Engineer: The site on this DUF4375 domain-containing protein from Clostridium mixes strands that offer backbone hydrogen bonds, nonpolar side chains and helices bearing both kinds of charge. A binder has to make up for the water it displaces from each.

The target sequence is: MKNYFMVIPNSIAVNQILSEIEQINEDTLEYGLKLSEQDVKAIVETRDQSLSSTGRVEFGGGIITKIISTFCDSPYILQSNYVEIINELIENFYYFKNETLEEISDDELIEFMKEYFDNKCQGDLDLLRYRYLDKVAHNVKYGVKDYLNVDDYMDEEVEEEW

The starting minibinder, of 83 residues, is: SIKIKVDAEEDEDGTYFLVEFTDDDGKISRFRIYLESERLDLLPDENGEKPKGAGVRVWKLSDDTYLLEVIFQGQSYTILVPM

Backbone model:
């Protein structure tokens, strides 16, 4: 194949993701949430630092847009904490994808994070990470089949194990 | 002083971009980015070692133009690839 490629300024890639996230602002405004250009640049930088350790390819807005669209209706996200929560969710997502060796699909992990962020953690990201996501990673590491079952009740499969 | 080479190729698994980095010592690191299956394939070197610290984002700008952002070893490279 012909060698028709150009290395171009990195600002072009940043502008692509800015455009995609600005589109999502139109959807998140009904929840009182908006990202500035500086907010988007910070979020993209967080994702880039995490992505470089993963060996992943993402198309379009990728995990950023999935996390934002999934979490924006949370009653525990306010404009004052929005960027910080999104950044931490992105870091946790990539960290736990790595810790579970990609055994959990992207959508499963994001849905689990949202369910527990809202319903078990009441917006407490430390509780989400250290009580629930750490246990998911432990369950995957030790071969527990129902690895997303991390409530305080012991699952019935553990009682039947050999 | 890192050199980048990108080729569009096709195999049984579909169309891919082959991305090749050559460092100052002549070490070559290669990956394939499959467009249809949306998969990154890190290719082993002569010692069987795969590239580490790689991540890729892809935008299809038109039917015949892609934009790649390749993050490799702490650096980000933006690459325009016409087909």

What are the comparisons based on?

Analyst: Both the structures and the binding outcomes are computed, with nothing measured. Each variant is compared with its parent, the best design up to that point. In the starting model, binder strand 5 pairs with the target strand around Glu58, and binder strand 7 with the target strand around Met6.

Engineer: What do the binder substitutions K5Q and P82I do?

Analyst: Binder Lys5, on strand 1, only grazes target Phe5, while binder Pro82, on strand 7, rests against target Tyr4. The modelled interface improves, and this variant becomes the parent. Gln5 packs against target Phe5, Ile82 makes a backbone hydrogen bond with target Tyr4, and the backbone of binder Val6 bonds to target Asn3. Proline lacks an amide hydrogen, so replacing it plausibly extends the strand pairing, though either substitution could be responsible.

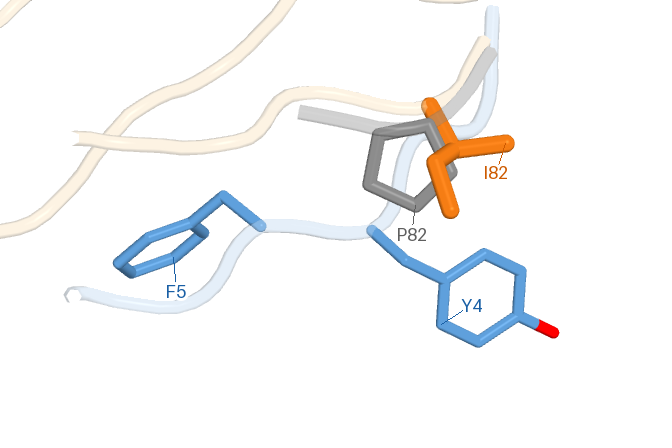
P82I is shown near target Tyr4 and Phe5, with the old side chain gray, the new one orange and target residues blue. Here and below, any dashes link polar atoms that lie close in one sampled model; the text follows the consensus of the predictions, so the two can differ.

Engineer: How about R39W with W59Q?

Analyst: Binder Arg39, on strand 4, hardly reaches target Val57. Binder Trp59, on strand 5, lies against target Ala13, Gln16, Ile17, Glu20 and Gly60, and hydrogen-bonds to that glutamate. Computed binding is about level, so the parent stays. Gln59 keeps the hydrogen bond but packs only against target Gln16, and Trp39 remains peripheral. The contacts don't explain why losing so much packing costs so little.

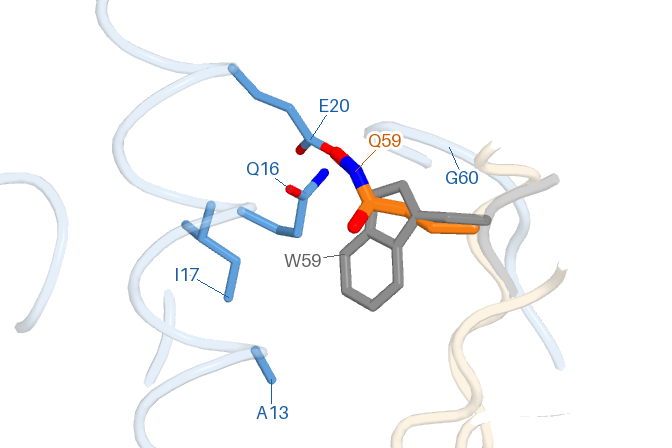
W59Q is shown with target Ala13, Gln16, Ile17, Glu20 and Gly60.

Engineer: And L40R?

Analyst: Binder Leu40, on strand 4, covers target Gly55, Arg56 and Val57. The modelled interface deteriorates sharply, and leucine is kept. Arg40 still meets target Val57 and forms a salt bridge with target Glu102, but sits near the positive target Arg56. Contacts shift elsewhere too, with binder Leu35 leaving target Phe59. Repulsion and poorer nonpolar packing probably outweigh the new bridge.

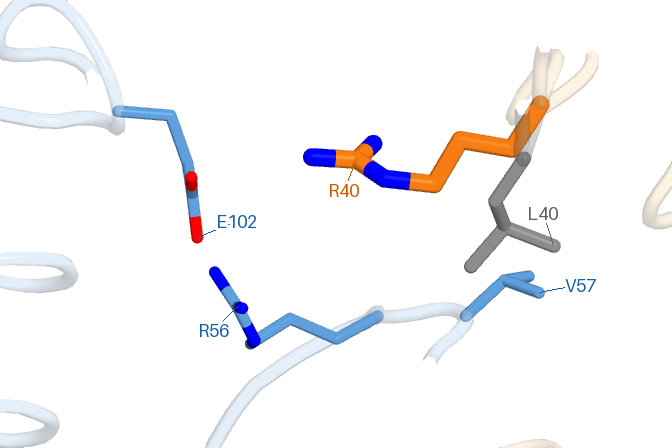
L40R is shown with target Arg56, Val57 and Glu102, the old binder overlaid on the new pose.

Engineer: What happens with V6I and G55K?

Analyst: Binder Val6 touches target Phe5 and bonds through its backbone to target Asn3, while binder Gly55 skims target Leu51 and Arg56. The calculation has no real preference, and the parent stands. Ile6 preserves both contacts, as might be expected of a similar branched side chain. Lys55 leans on target Leu51, while binder Ile4 loses target Val7, so small gains and losses may cancel.

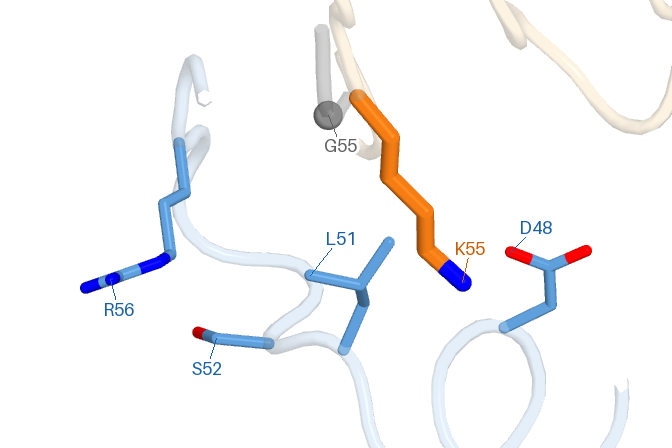
G55K is shown with target Asp48, Leu51, Ser52 and Arg56.

Engineer: What about V6D at that same strand 1 position?

Analyst: This replaces the valine lying against target Phe5. Computed binding goes down steeply, so the substitution is dropped. Asp6 has a backbone bond to target Asn3 but no packing on the phenylalanine. Binder Gln5 also loses that ring, and binder Ala8 loses target Met1. Since isoleucine is tolerated, the likely problem is a strongly hydrated carboxylate beside an aromatic surface.

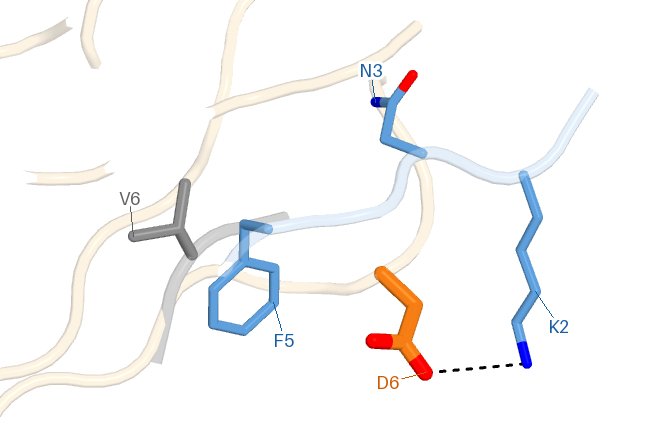
V6D is shown with target Lys2, Asn3 and Phe5, the old binder superimposed on the new pose.

Engineer: How do S76L and V81I fare?

Analyst: Both are on binder strand 7. The Ser76 backbone bonds to target Asn10, and Val81 brushes target Asn3, Tyr4 and Phe5. The modelled interface holds about steady, and neither is carried forward. Leu76 keeps the bond, which needs no serine hydroxyl, and adds packing on target Asn10. Ile81 stays marginal. Binder Trp59 loses its hydrogen bond to target Glu20, perhaps offsetting the added packing.

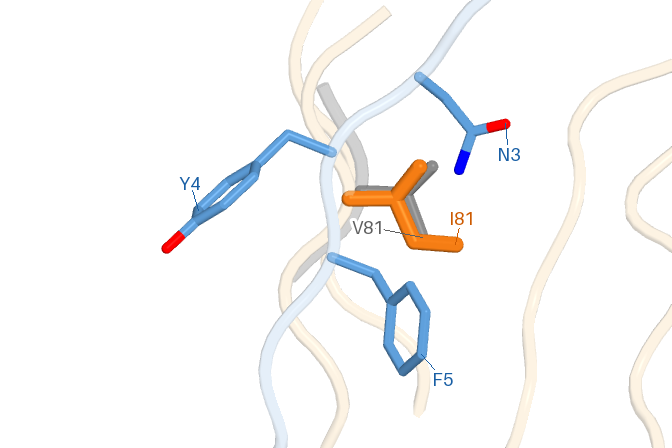
V81I is shown with target Asn3, Tyr4 and Phe5.

Engineer: What does Y77R do?

Analyst: Binder Tyr77 has only glancing contact with target Asn10. Computed binding hardly moves, leaving the parent in place. Arg77 just reaches target Val7 and Asn10. Side chains alternate faces along a strand, and this one seems to lie mostly outside the interface.

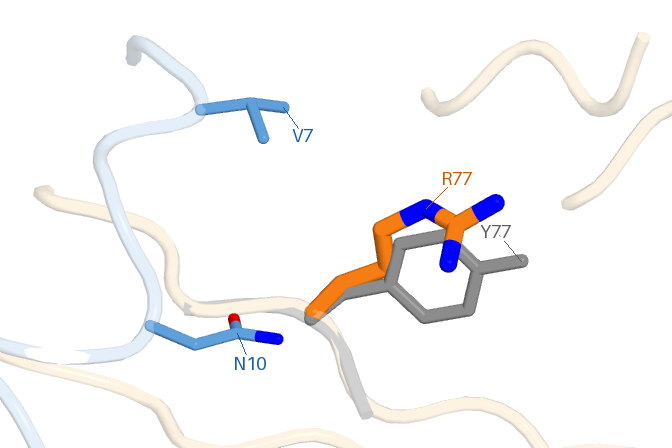
Y77R is shown with target Val7 and Asn10.

Engineer: And Y34G together with L67R?

Analyst: Binder Tyr34, on strand 3, grazes target Phe59. Binder Leu67, on strand 6, sits against Ile12 and Gln16 of a target helix. The pair is strongly disfavored by the calculation and set aside. Arg67 trades that packing for a hydrogen bond to target Gln16, and binder Trp59 loses target Glu20. A charge may suit this partly nonpolar patch poorly, but Gly34, though still peripheral, could also loosen the binder's sheet.

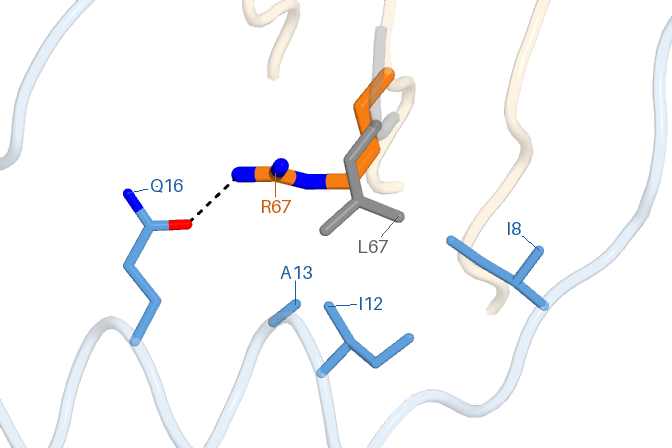
L67R is shown with target Ile8, Ile12, Ala13 and Gln16.

Engineer: What comes of T78Y?

Analyst: Binder Thr78, on strand 7, pairs its backbone with target Ile8, packs against target Ile8 and Ala13, and hydrogen-bonds to target Asn10 through both backbone and side chain. Computed binding goes down, so threonine stays. Tyr78 keeps the pairing and reaches target Ile17, but the bonds to target Asn10 disappear, including the one from binder Ser76. The larger ring apparently disrupts a polar network that its packing cannot replace.

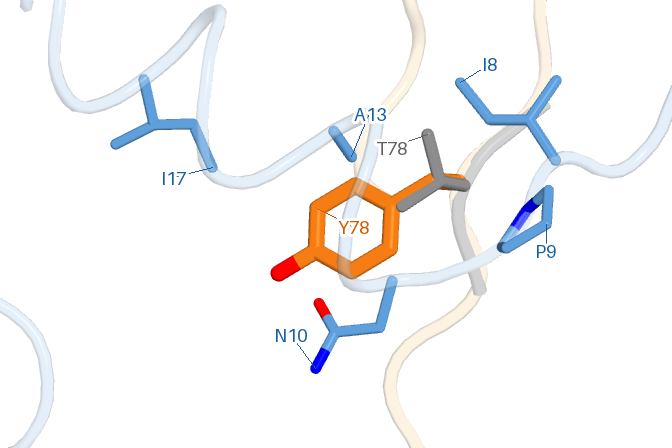
T78Y is shown with target Ile8, Pro9, Asn10, Ala13 and Ile17.

Engineer: How about A54V?

Analyst: In the parent, binder Ala54 on strand 5 makes a backbone hydrogen bond with target Gly55. The variant is favored by the calculation and becomes the new parent. Val54 bonds to the backbone of target Ser52 instead. Valine's preference for strand conformations may steady this segment, but the exchange of bonds alone doesn't explain the gain.

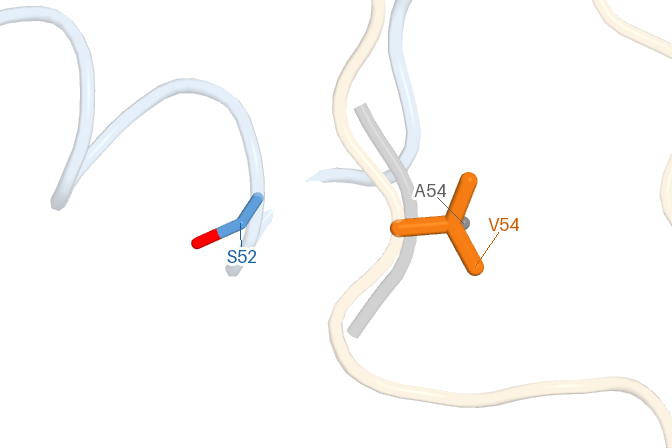
A54V is shown with target Ser52.

Engineer: What happens with L80I and M83L?

Analyst: Binder Leu80 pairs its backbone with target Met6 and packs against target Met6 and Ile8. Met83, at the binder's end, touches target Met1. The modelled interface is much the same, and the parent is retained. Ile80 reproduces leucine's contacts, while Leu83 merely skims target Lys2 and Asn3, suggesting that the terminal contact matters little.

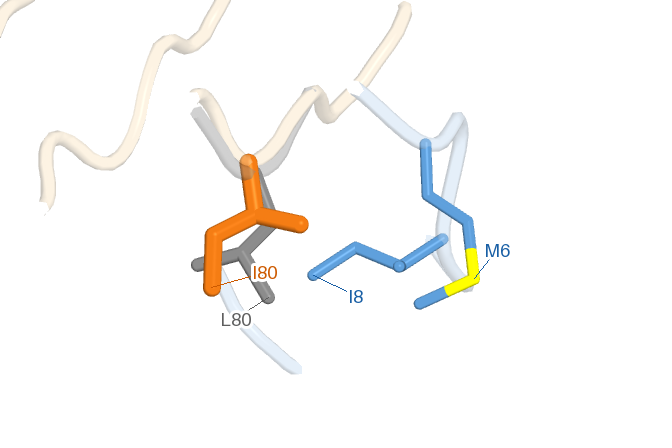
L80I is shown with target Met6 and Ile8.

Engineer: And I4R with Y34E?

Analyst: Binder Ile4 rests on target Val7, and binder Tyr34 lies at the fringe of target Phe59. Computed binding is essentially unchanged, so neither is adopted. Arg4 still meets target Val7, possibly through its aliphatic stem, and Glu34 stays at the fringe. A salt bridge from binder Glu69 to target Arg47 disappears without evident net cost.

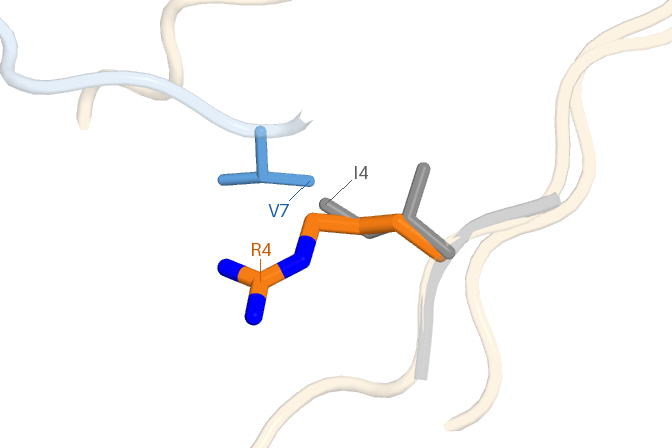
I4R is shown with target Val7.

Engineer: What do R57N and E69Y do?

Analyst: Binder Arg57, on strand 5, forms a salt bridge with target Glu20, bonds to the backbone of target Gly60, and packs against target Leu51, Glu58 and the like-charged Arg47. Binder Glu69, on strand 6, touches target Ala13 and bridges to target Arg47, but lies near target Asp48. The modelled interface improves, and both pass into the parent. Asn57 hydrogen-bonds to target Arg47 and the backbones of target Glu58 and Gly60, while Tyr69 keeps the alanine contact. Removing two repulsions and adding hydrogen bonds may be worth more than two salt bridges, though the credit belongs to the pair.

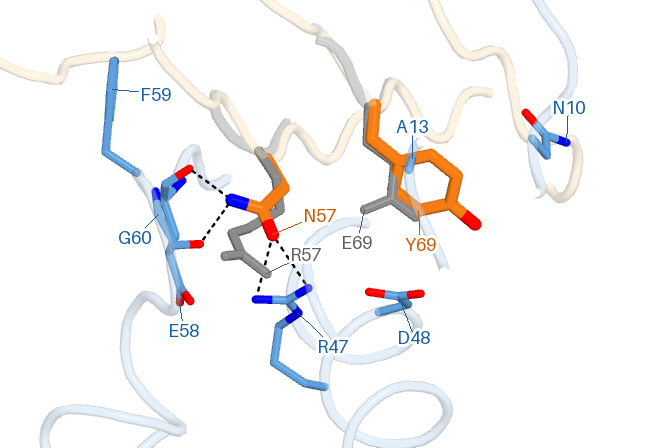
R57N and E69Y are shown with target Asn10, Ala13, Arg47, Asp48, Glu58, Phe59 and Gly60.

Engineer: How do L40D and Y69W fare?

Analyst: Binder Leu40 lies across target Gly55, Arg56 and Val57, and binder Tyr69 against target Ala13. This variant is disfavored by the calculation, so the parent stays. Trp69 extends to target Ile17 and Val44. Asp40 touches target Val57 and bonds to its backbone but loses the other packing, and binder Asn57 loses its bond to target Glu58. Given L40R, the loss of leucine is a reasonable suspect, although tryptophan's bulk may contribute.

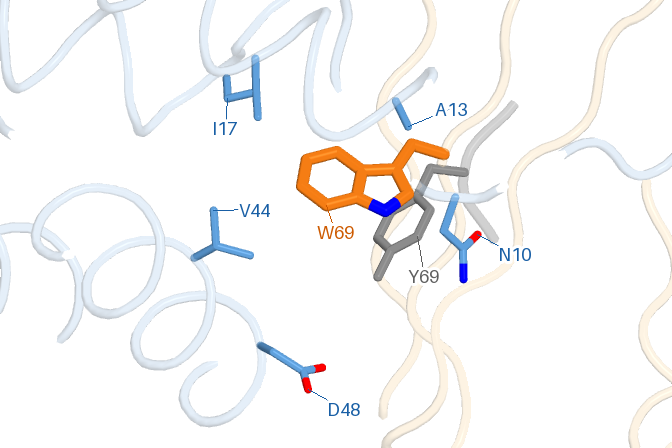
Y69W is shown with target Asn10, Ala13, Ile17, Val44 and Asp48.

Engineer: What about L80V?

Analyst: Binder Leu80 contacts target Met6 and Ile8. Computed binding stays about level, and leucine is retained. Val80 gives up packing on target Met6 but keeps the backbone bond to it and the contact with target Ile8. Leucine and isoleucine share those two features, which are probably the ones that matter.

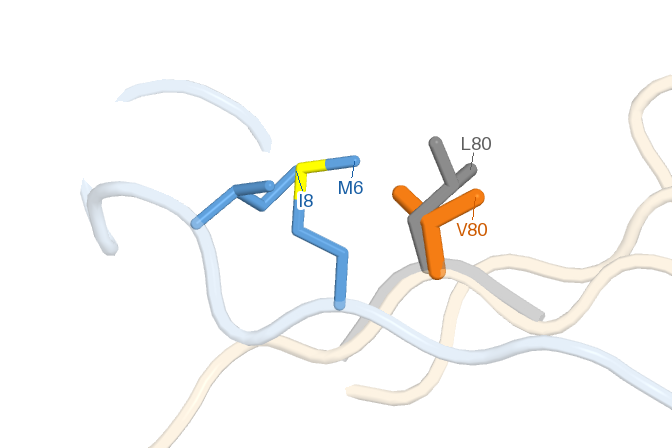
L80V is shown with target Met6 and Ile8.

Engineer: And R39D?

Analyst: Binder Arg39 only brushes target Val57. The modelled interface deteriorates greatly, and the substitution is discarded. Asp39 has no consistent target contact, yet binder Gln5 and Val6 both lose target Phe5, and the latter's bond to target Asn3 goes too. Local contacts don't explain this. Tryptophan is tolerated here alongside W59Q, so positive charge seems dispensable. Aspartate, a poor strand former, may instead disturb the binder's sheet.

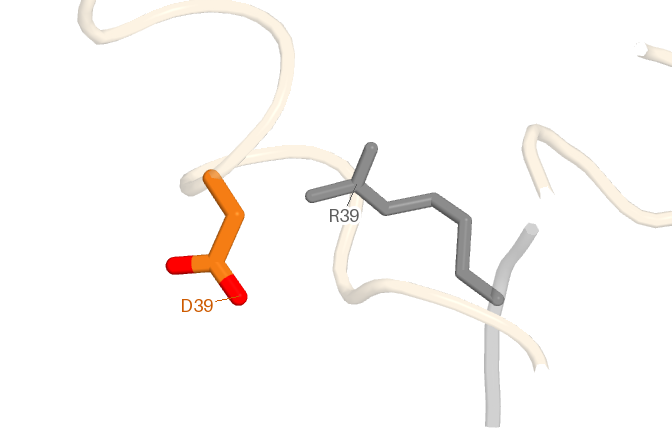
R39D is shown with the old binder overlaid on the new pose and no target residue near enough to draw.

Engineer: Which design ranks highest overall?

Analyst: The one carrying K5Q, P82I, A54V, R57N and E69Y. Its computed binding is far above that of the start, and its interface is predicted with confidence.

Its sequence is: SIKIQVDAEEDEDGTYFLVEFTDDDGKISRFRIYLESERLDLLPDENGEKPKGVGVNVWKLSDDTYLLYVIFQGQSYTILVIM

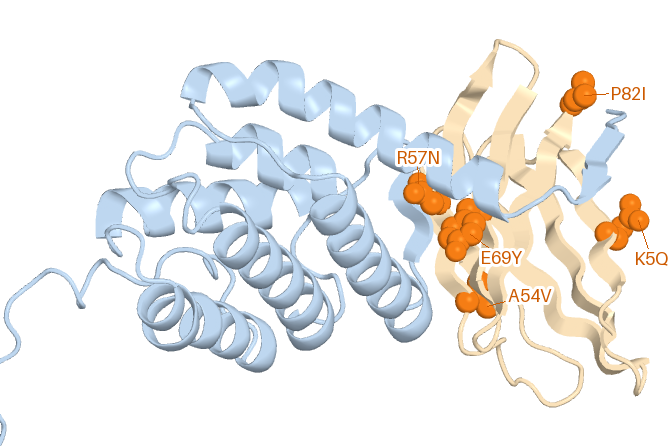
The final complex is shown with the target pale blue, the binder pale orange and side chains that differ from the start as orange spheres.

Engineer: What does this target want from a binder?

Analyst: The predictions favor backbone pairing along two target segments. Binder Val56 and Val58 pair with target Arg56, Glu58 and Gly60, while binder Thr78, Leu80 and Ile82 pair with target Ile8, Met6 and Tyr4. Valine is preferred to alanine at binder position 54, and Ile82 with Gln5 to proline with lysine.

Around that pairing, they favor aliphatic binder side chains: valine or isoleucine at 6 against target Phe5, leucine at 40 against target Val57, leucine, isoleucine or valine at 80, and probably leucine at 67 against target Ile12. Compact polar groups appear to suit the polar spots, with binder Thr78 serving target Asn10 and binder Asn57, accompanied by Tyr69, serving target Arg47.

The calculations argue against aspartate at binder positions 6 and 39, arginine at 40 and tyrosine at 78. Less certainly, they discourage aspartate at 40, arginine at 67 and like charges beside target Arg47 and Asp48. An added contact is not enough to raise predicted binding, especially when it displaces existing packing or hydrogen bonds.